The target, a DUF6916 domain-containing protein from Gammaproteobacteria: MLEALTKENWEACLNEDFQVQIDDRNAVDMKLVSVSGFGRSLNGRREAYSLLFQGPGQPVLVQRIYRVQQPQLGSMDIFLVPVGKDAGGIQYEAVFT

The starting design, an 87-residue minibinder: DELAERIEELPESTRDVIQAKLDKLGSKVTITSVTPVEVKEDDLGLYVNVTLTASNGKTLEMQGAASLDDLGPWNNSVPEEDLKKLQ

Predicted complex (target, then binder):
């Protein structure tokens, strides 16, 4: 699942919508807007990378692991960290090493 | 066990990620240590609070996390605003 994914797999999903489950009944749509690599493997595994998601201005998601759905990738549990705000809403980052 | 092995990997992984981010900011600060201080868990994952110590003596608290279902790579992001506190 997450361990098998590479920076290139995520790049194929740029600008696609991800459904982030916030409770049993509610989800927030976020858009994958950036995939950035750190260059080469940091620890002898795959290349580490950073994902940036654009979410709405409300609700504001606290830092934690969320269940995320995406049609091609399926269900994933991703630690999302709010890192910014702009007129379009809140940005969240996930870094995978 | 597998979880213990993942936690042991966290300090180096976190140091490398944060050092890369500091370098991108043009910072001359280096991370000299990463110390796990608390482990917490919820229904989706494991969270490890760590203290980063920088070459200038400043510290930063941050959190790494891993999914229980996937036990994949660590997630060790920190907002740029907090990262600047190390400078």
């Amino acid at each position: 699942m997450l361990e098998a994914l590479t920076k290139e797999n995520w790049e194929a999903c740029l600008n696609e919508d991800f459904q982030v489950q916030i409770d049993d009944r509610n989800a927030v749509d976020m858009k994958l807007v950036s995939v950035s690599g750190f260059g080469r493997s940091l620890n002898g595994r795959r290349e580490a990378y950073s994902l940036l998601f654009q979410g709405p201005g409300q609700p504001v998601l606290v830092q934690r692991i969320y269940r995320v759905q995406q049609p091609q990738l399926g269900s994933m549990d991703i630690f999302l960290v709010p890192v910014g705000k702009d007129a379009g809403g809140i940005q969240y980052e996930a870094v995978f090493t | 066990d597998e979880l213990a092995e993942r936690i042991e990997e966290l300090p180096e992984s976190t140091r490398d990620v944060i050092q890369a981010k500091l370098d991108k900011l043009g910072s001359k600060v280096t991370i000299t240590s990463v110390t796990p201080v608390e482990v917490k868990e919820d229904d989706l994952g494991l969270y490890v609070n760590v203290t980063l110590t920088a070459s200038n003596g400043k510290t930063l608290e941050m959190q790494g996390a891993a999914s229980l279902d996937d036990l994949g790579p660590w997630n060790n992001s920190v907002p740029e605003e907090d990262l600047k506190k190390l400078q």

The site combined the target's hydrophobic strand residues I65, F79, V81, V95 and F96 with F38, L42 and the terminal T97, along with charged residues such as D77 and E93. The binder met it with its first helix, its second and third strands, and nearby loops. All structures and binding effects described here were computed, not measured. Each step was compared with the baseline, the best design up to that point.

## Step 1: Q63->W and S77->Y

Binder Q63 hydrogen-bonded to the target's own Q63 and lay against F79, while binder S77 touched target V81 and V95 and hydrogen-bonded to E93. The two edits were expected to weaken the complex and were dropped. W63 only grazed its partners, Y77 shifted to target V81 and V83, and binder P79 lost both of those valines. The rings may have been too bulky to justify the lost hydrogen bonds.

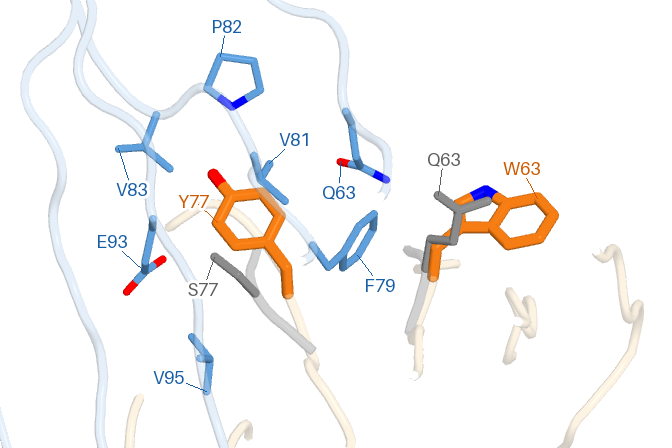
S77->Y and Q63->W, old side chains in gray and new in orange, with target Q63, F79, V81, V83, E93 and V95 in blue. The close-ups each come from a single predicted structure, whose polar contacts are dashed; a bond that most other predictions lack is treated as absent in the text.

## Step 2: R6->E

Binder R6, in the first helix, sat near another positive residue, target R45. Reversing its charge appeared to have no effect on predicted binding, and R6 stayed. E6 found no lasting partner, and any repulsion it relieved was probably minor.

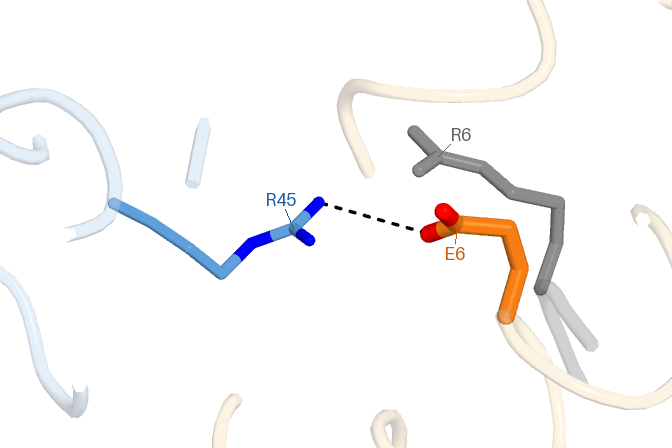
R6->E with target R45.

## Step 3: N75->Q

The binder's loop residue N75 rested against target F79 and F96. Modelled in the complex, the variant was seemingly a stronger binder, and it became the baseline. Q75 kept both contacts, added target I78, and hydrogen-bonded to the backbone of D77 and F79. One extra methylene probably brought the amide within reach of that strand.

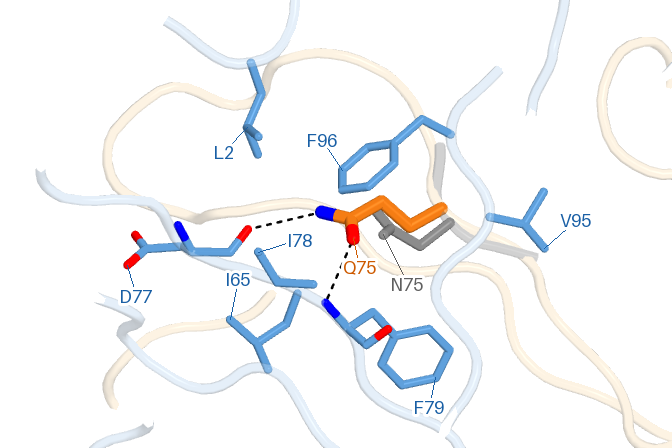
N75->Q with target D77, I78, F79 and F96.

## Step 4: L10->A

Binder L10, in the first helix, had no persistent contact with the target. The variant was predicted to bind more weakly than the baseline and was discarded. A10 made no contact either, but binder E12, S13 and V17 lost target N43, T97 and F38, respectively, while binder A20 gained L42. The leucine may have helped hold the helix in position.

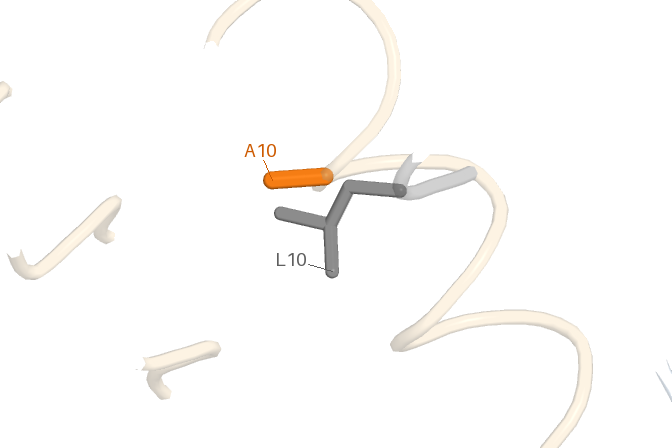
L10->A, with no target residue near enough to draw.

## Step 5: Q75->A and N76->F

Binder Q75 hydrogen-bonded to the target backbone at D77 and F79, and binder N76 paired its own backbone with that of target V95. Placed in the baseline, the edits shifted computed binding unfavorably and were not kept. A75 still touched target F79 and F96 but lost I78 and the hydrogen bonds. F76 preserved the backbone pairing and reached target T97. The missing Q75 amide was a plausible cause, although the edits were not tested separately.

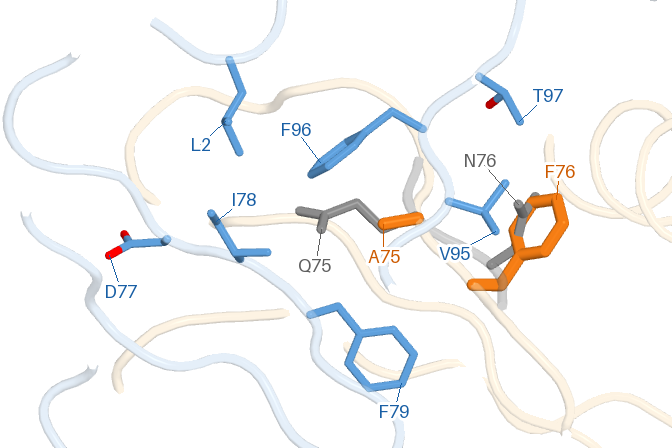
Q75->A and N76->F with target D77, I78, F79, V95, F96 and T97.

## Step 6: K21->Y and G45->Q

The binder's helical K21 lay against target F38 and formed a salt bridge with E93, while G45, in its second strand, brushed target I65. The pair was expected to loosen the complex, so the baseline stood. Y21 touched target F38 and V95 and hydrogen-bonded to S50 and E93. Q45 settled against target I65, but binder L44 lost I65 and Y66. The new contacts may not have repaid the loss of the salt bridge and the leucine's packing.

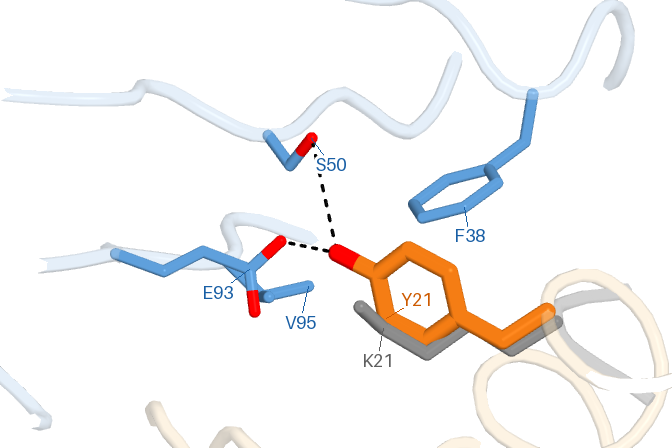
K21->Y with target F38, S50, E93 and V95.

## Step 7: A66->S

Binder A66, in the third strand, made only glancing contact with target I65. The edit appeared to make no difference to modelled binding and was left out. S66 was just as peripheral, and its hydroxyl apparently found nothing on the target to engage.

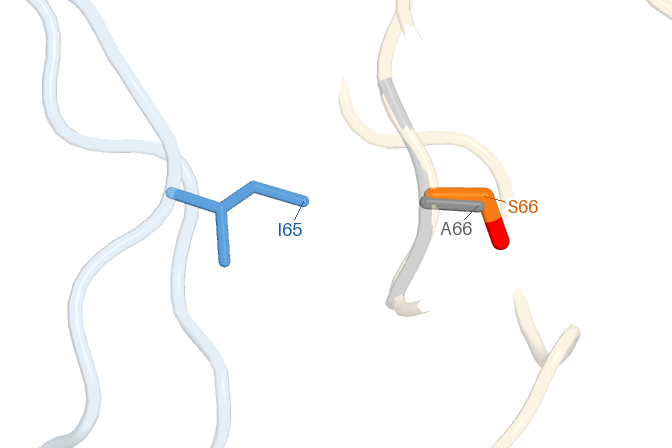
A66->S with target I65.

## Step 8: E12->M

From the first helix, binder E12 made a hydrogen bond to target N43 and a salt bridge to R45. The modelled variant seemed no different as a binder, and E12 was retained. M12 merely skimmed N43, with both polar links gone. Such links often contribute little when water competes for them, as it may have here.

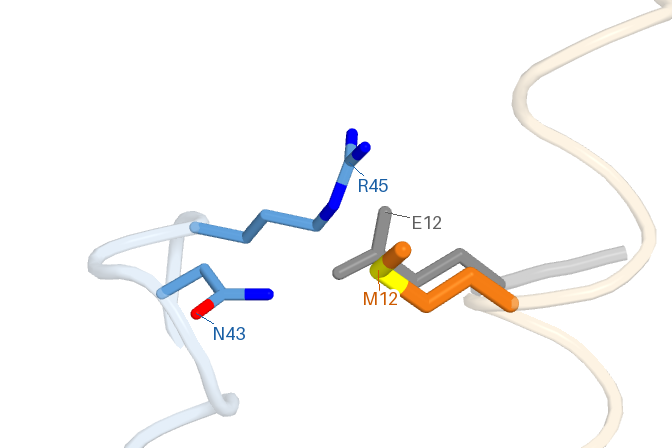
E12->M with target N43 and R45.

## Step 9: S13->T and S77->A

Binder S13 touched target T97, and binder S77 sat against target V81 and V95 with a hydrogen bond to E93. The variant was about level with the baseline in predicted binding and was not adopted. T13 added target R45, while A77 gave up the hydrogen bond, kept its neighbors and added target A94. Either the S77 hydroxyl was dispensable or the changes offset each other.

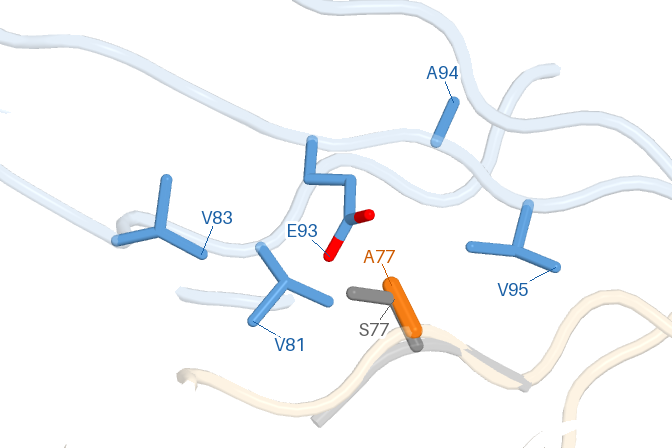
S77->A with target V81, E93, A94 and V95.

## Step 10: E12->T and Y47->F

Binder E12 engaged target N43 and R45. Y47, in the binder's second strand, lay against target R64, I65 and F79 and hydrogen-bonded to the I65 backbone. Together the edits shifted predicted binding sharply for the worse and were rejected. T12 lost its partners, F47 kept the packing without the hydrogen bond, and binder N76 lost its backbone pairing with target V95. Since E12->M had been tolerated, a ring left in place without its polar anchor was one possible cause, but threonine, a poor helix former, could also have contributed.

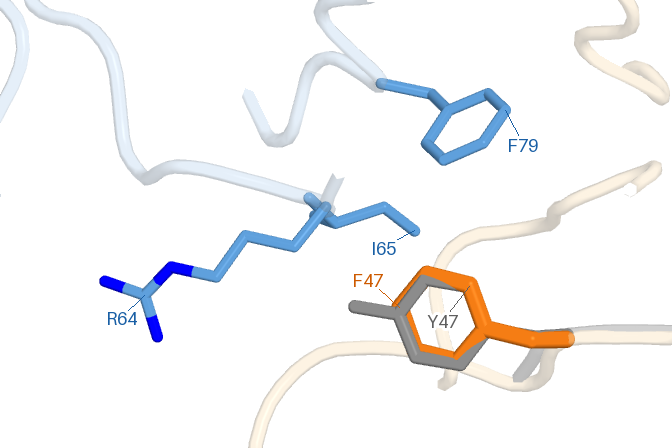
Y47->F with target R64, I65 and F79.

## Step 11: P73->L and N76->Q

In the binder's loop, P73 touched target L2 and E3, and N76 made its backbone hydrogen bond with target V95. These edits were expected to strengthen the complex, and both entered the baseline. L73 lay against target L2, F96 and T97, while Q76 kept the backbone bond and added packing and a hydrogen bond to T97. Better hydrophobic cover and a longer amide side chain could each have helped, evidently outweighing some contacts lost by the first helix.

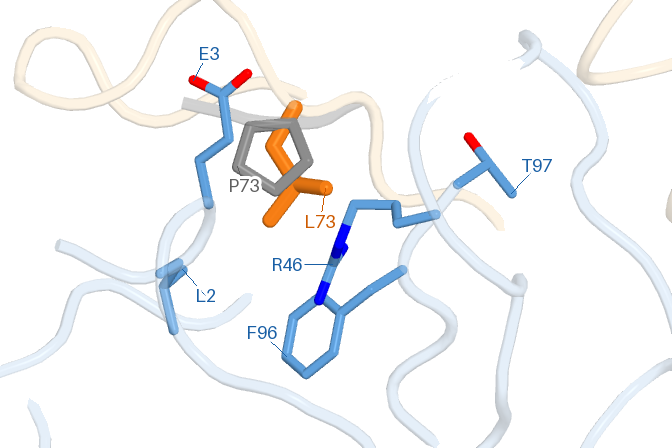
P73->L with target L2, E3, R46, F96 and T97.

## Step 12: P11->K and E41->R

Neither P11, in the binder's first helix, nor E41, in its first strand, was in regular contact with the target. The edits appeared to improve computed binding and were carried forward. The new residues also stayed clear of the target, but binder S13 regained target T97, now with a hydrogen bond, and binder K21 regained F38. Removing proline may have settled the helix, or added positive charge may have suited this acidic binder. The contacts did not establish a cause.

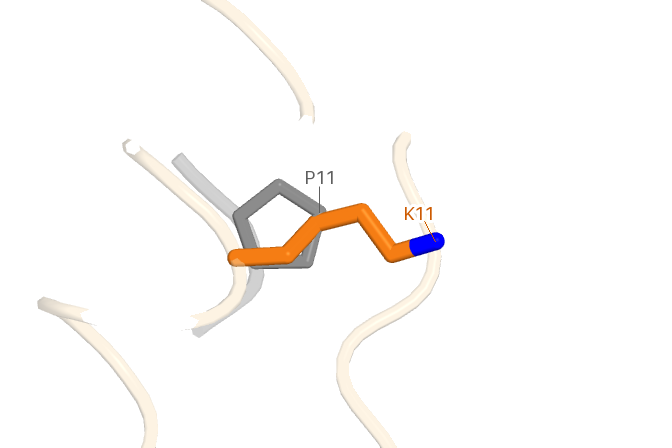
P11->K, with no target residue close enough to show.

## Step 13: E9->D and D69->E

The binder's helical E9 had no stable partner in this baseline. Its loop residue D69 formed a salt bridge with target R67 but also lay near the negative D77. In the model the variant seemed to bind much as before, and it was set aside. D9 gained a salt bridge to target R45 without evident benefit, and E69 reproduced both the attraction and the repulsion.

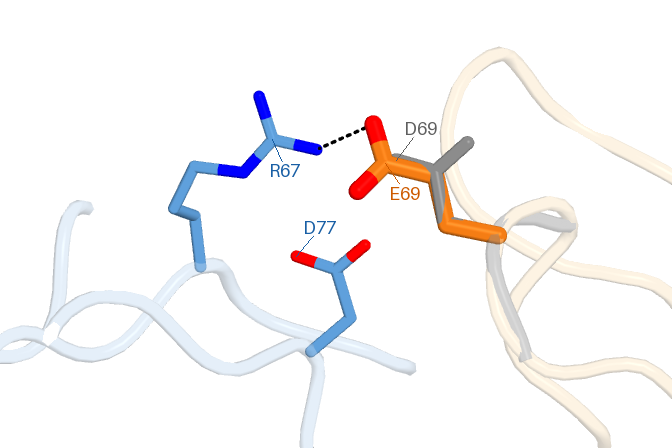
D69->E with target R67 and D77.

## Step 14: N56->S and D69->E

Binder N56 lay in a loop with no sustained target contact, and binder D69 sat by target R67 and D77. Predicted binding was no different from that of the baseline, which remained in place. S56 made no contact and E69 kept the same neighbors, so the target probably met much the same surface.

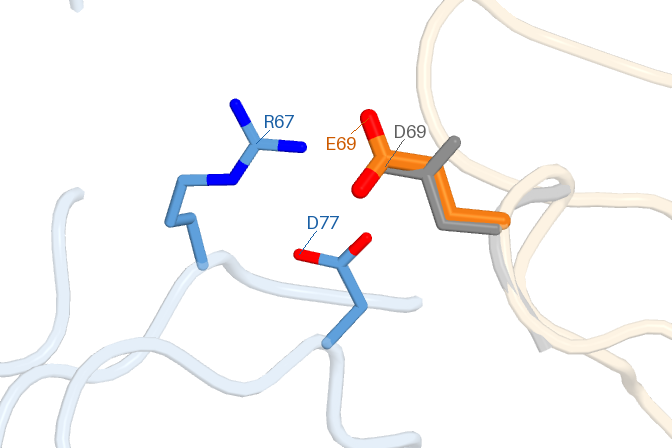
D69->E beside target R67 and D77.

## Step 15: L44->D and Y47->I

The binder's loop residue L44 covered target I65, Y66 and R67, while Y47 touched target R64, I65 and F79 and bonded to the I65 backbone. The edits left computed binding about where it was and were not taken up. Both new residues touched only I65. Binder S67 lost its hydrogen bond to target D77, and binder D70 gained target M1. The contacts did not explain this tolerance, which argued against blaming step 10 on the Y47 hydrogen bond alone.

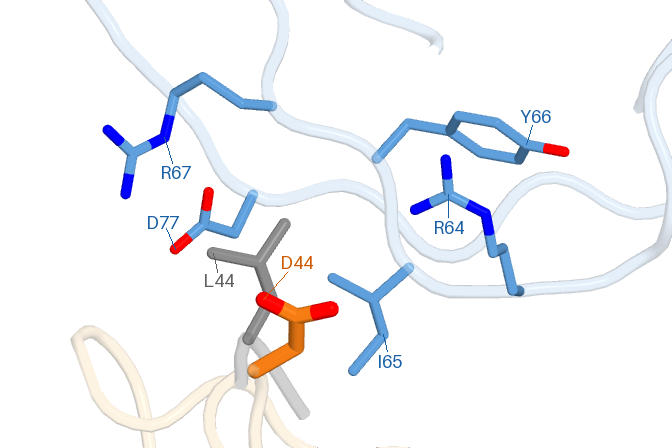
L44->D with target R64, I65, Y66, R67 and D77.

## Step 16: D69->E

Binder D69, paired with target R67 and close to D77, was now edited alone. The change was expected to leave the complex as stable as before, and D69 stayed. E69 had the same charged neighbors, suggesting that extra length did not alter their balance.

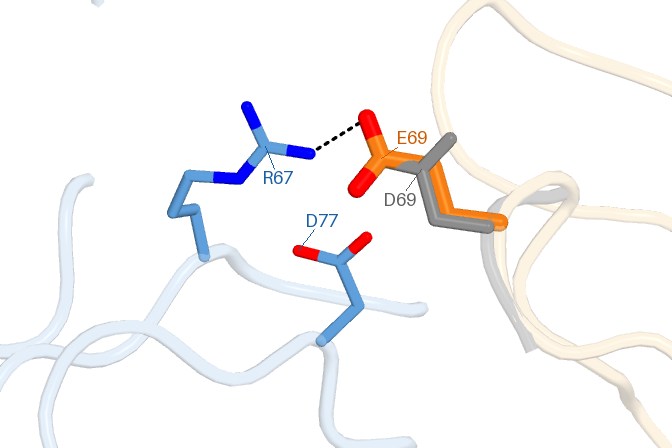
D69->E near target R67 and D77.

## The resulting design

The best design was the baseline reached in step 12, carrying P11->K, E41->R, P73->L, N75->Q and N76->Q. It was predicted to bind far better than the starting design, and its interface was modelled with confidence.

Its sequence: DELAERIEELKESTRDVIQAKLDKLGSKVTITSVTPVEVKRDDLGLYVNVTLTASNGKTLEMQGAASLDDLGLWQQSVPEEDLKKLQ

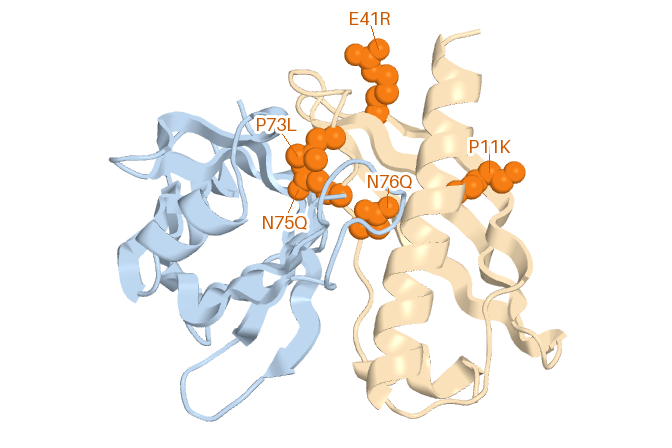
The final complex, with the target in pale blue, the binder in pale orange and side chains that differ from the start as orange spheres.

The predictions favored a binder loop fitted closely to the target's strands and C-terminus. The clearest preference was glutamine at binder position 75, reaching the target backbone at D77 and F79. Leucine at 73 and glutamine at 76, around target F96 and T97, were favored as a pair, as were K11 and R41 away from direct contact.

The rest of the modelled interface rested largely on binder V17, A20 and K21 against target F38, with K21 also pairing with E93, and on binder Y47 and A65 against target I65 and F79. A small residue suited binder position 77, and leucine was preferred to alanine at 10.

The predictions disfavored large aromatics at binder positions 63 and 77 together, Q75->A with N76->F, K21->Y with G45->Q, and especially E12->T with Y47->F. Adjusting charges near target R45 or lengthening binder D69 brought no predicted gain.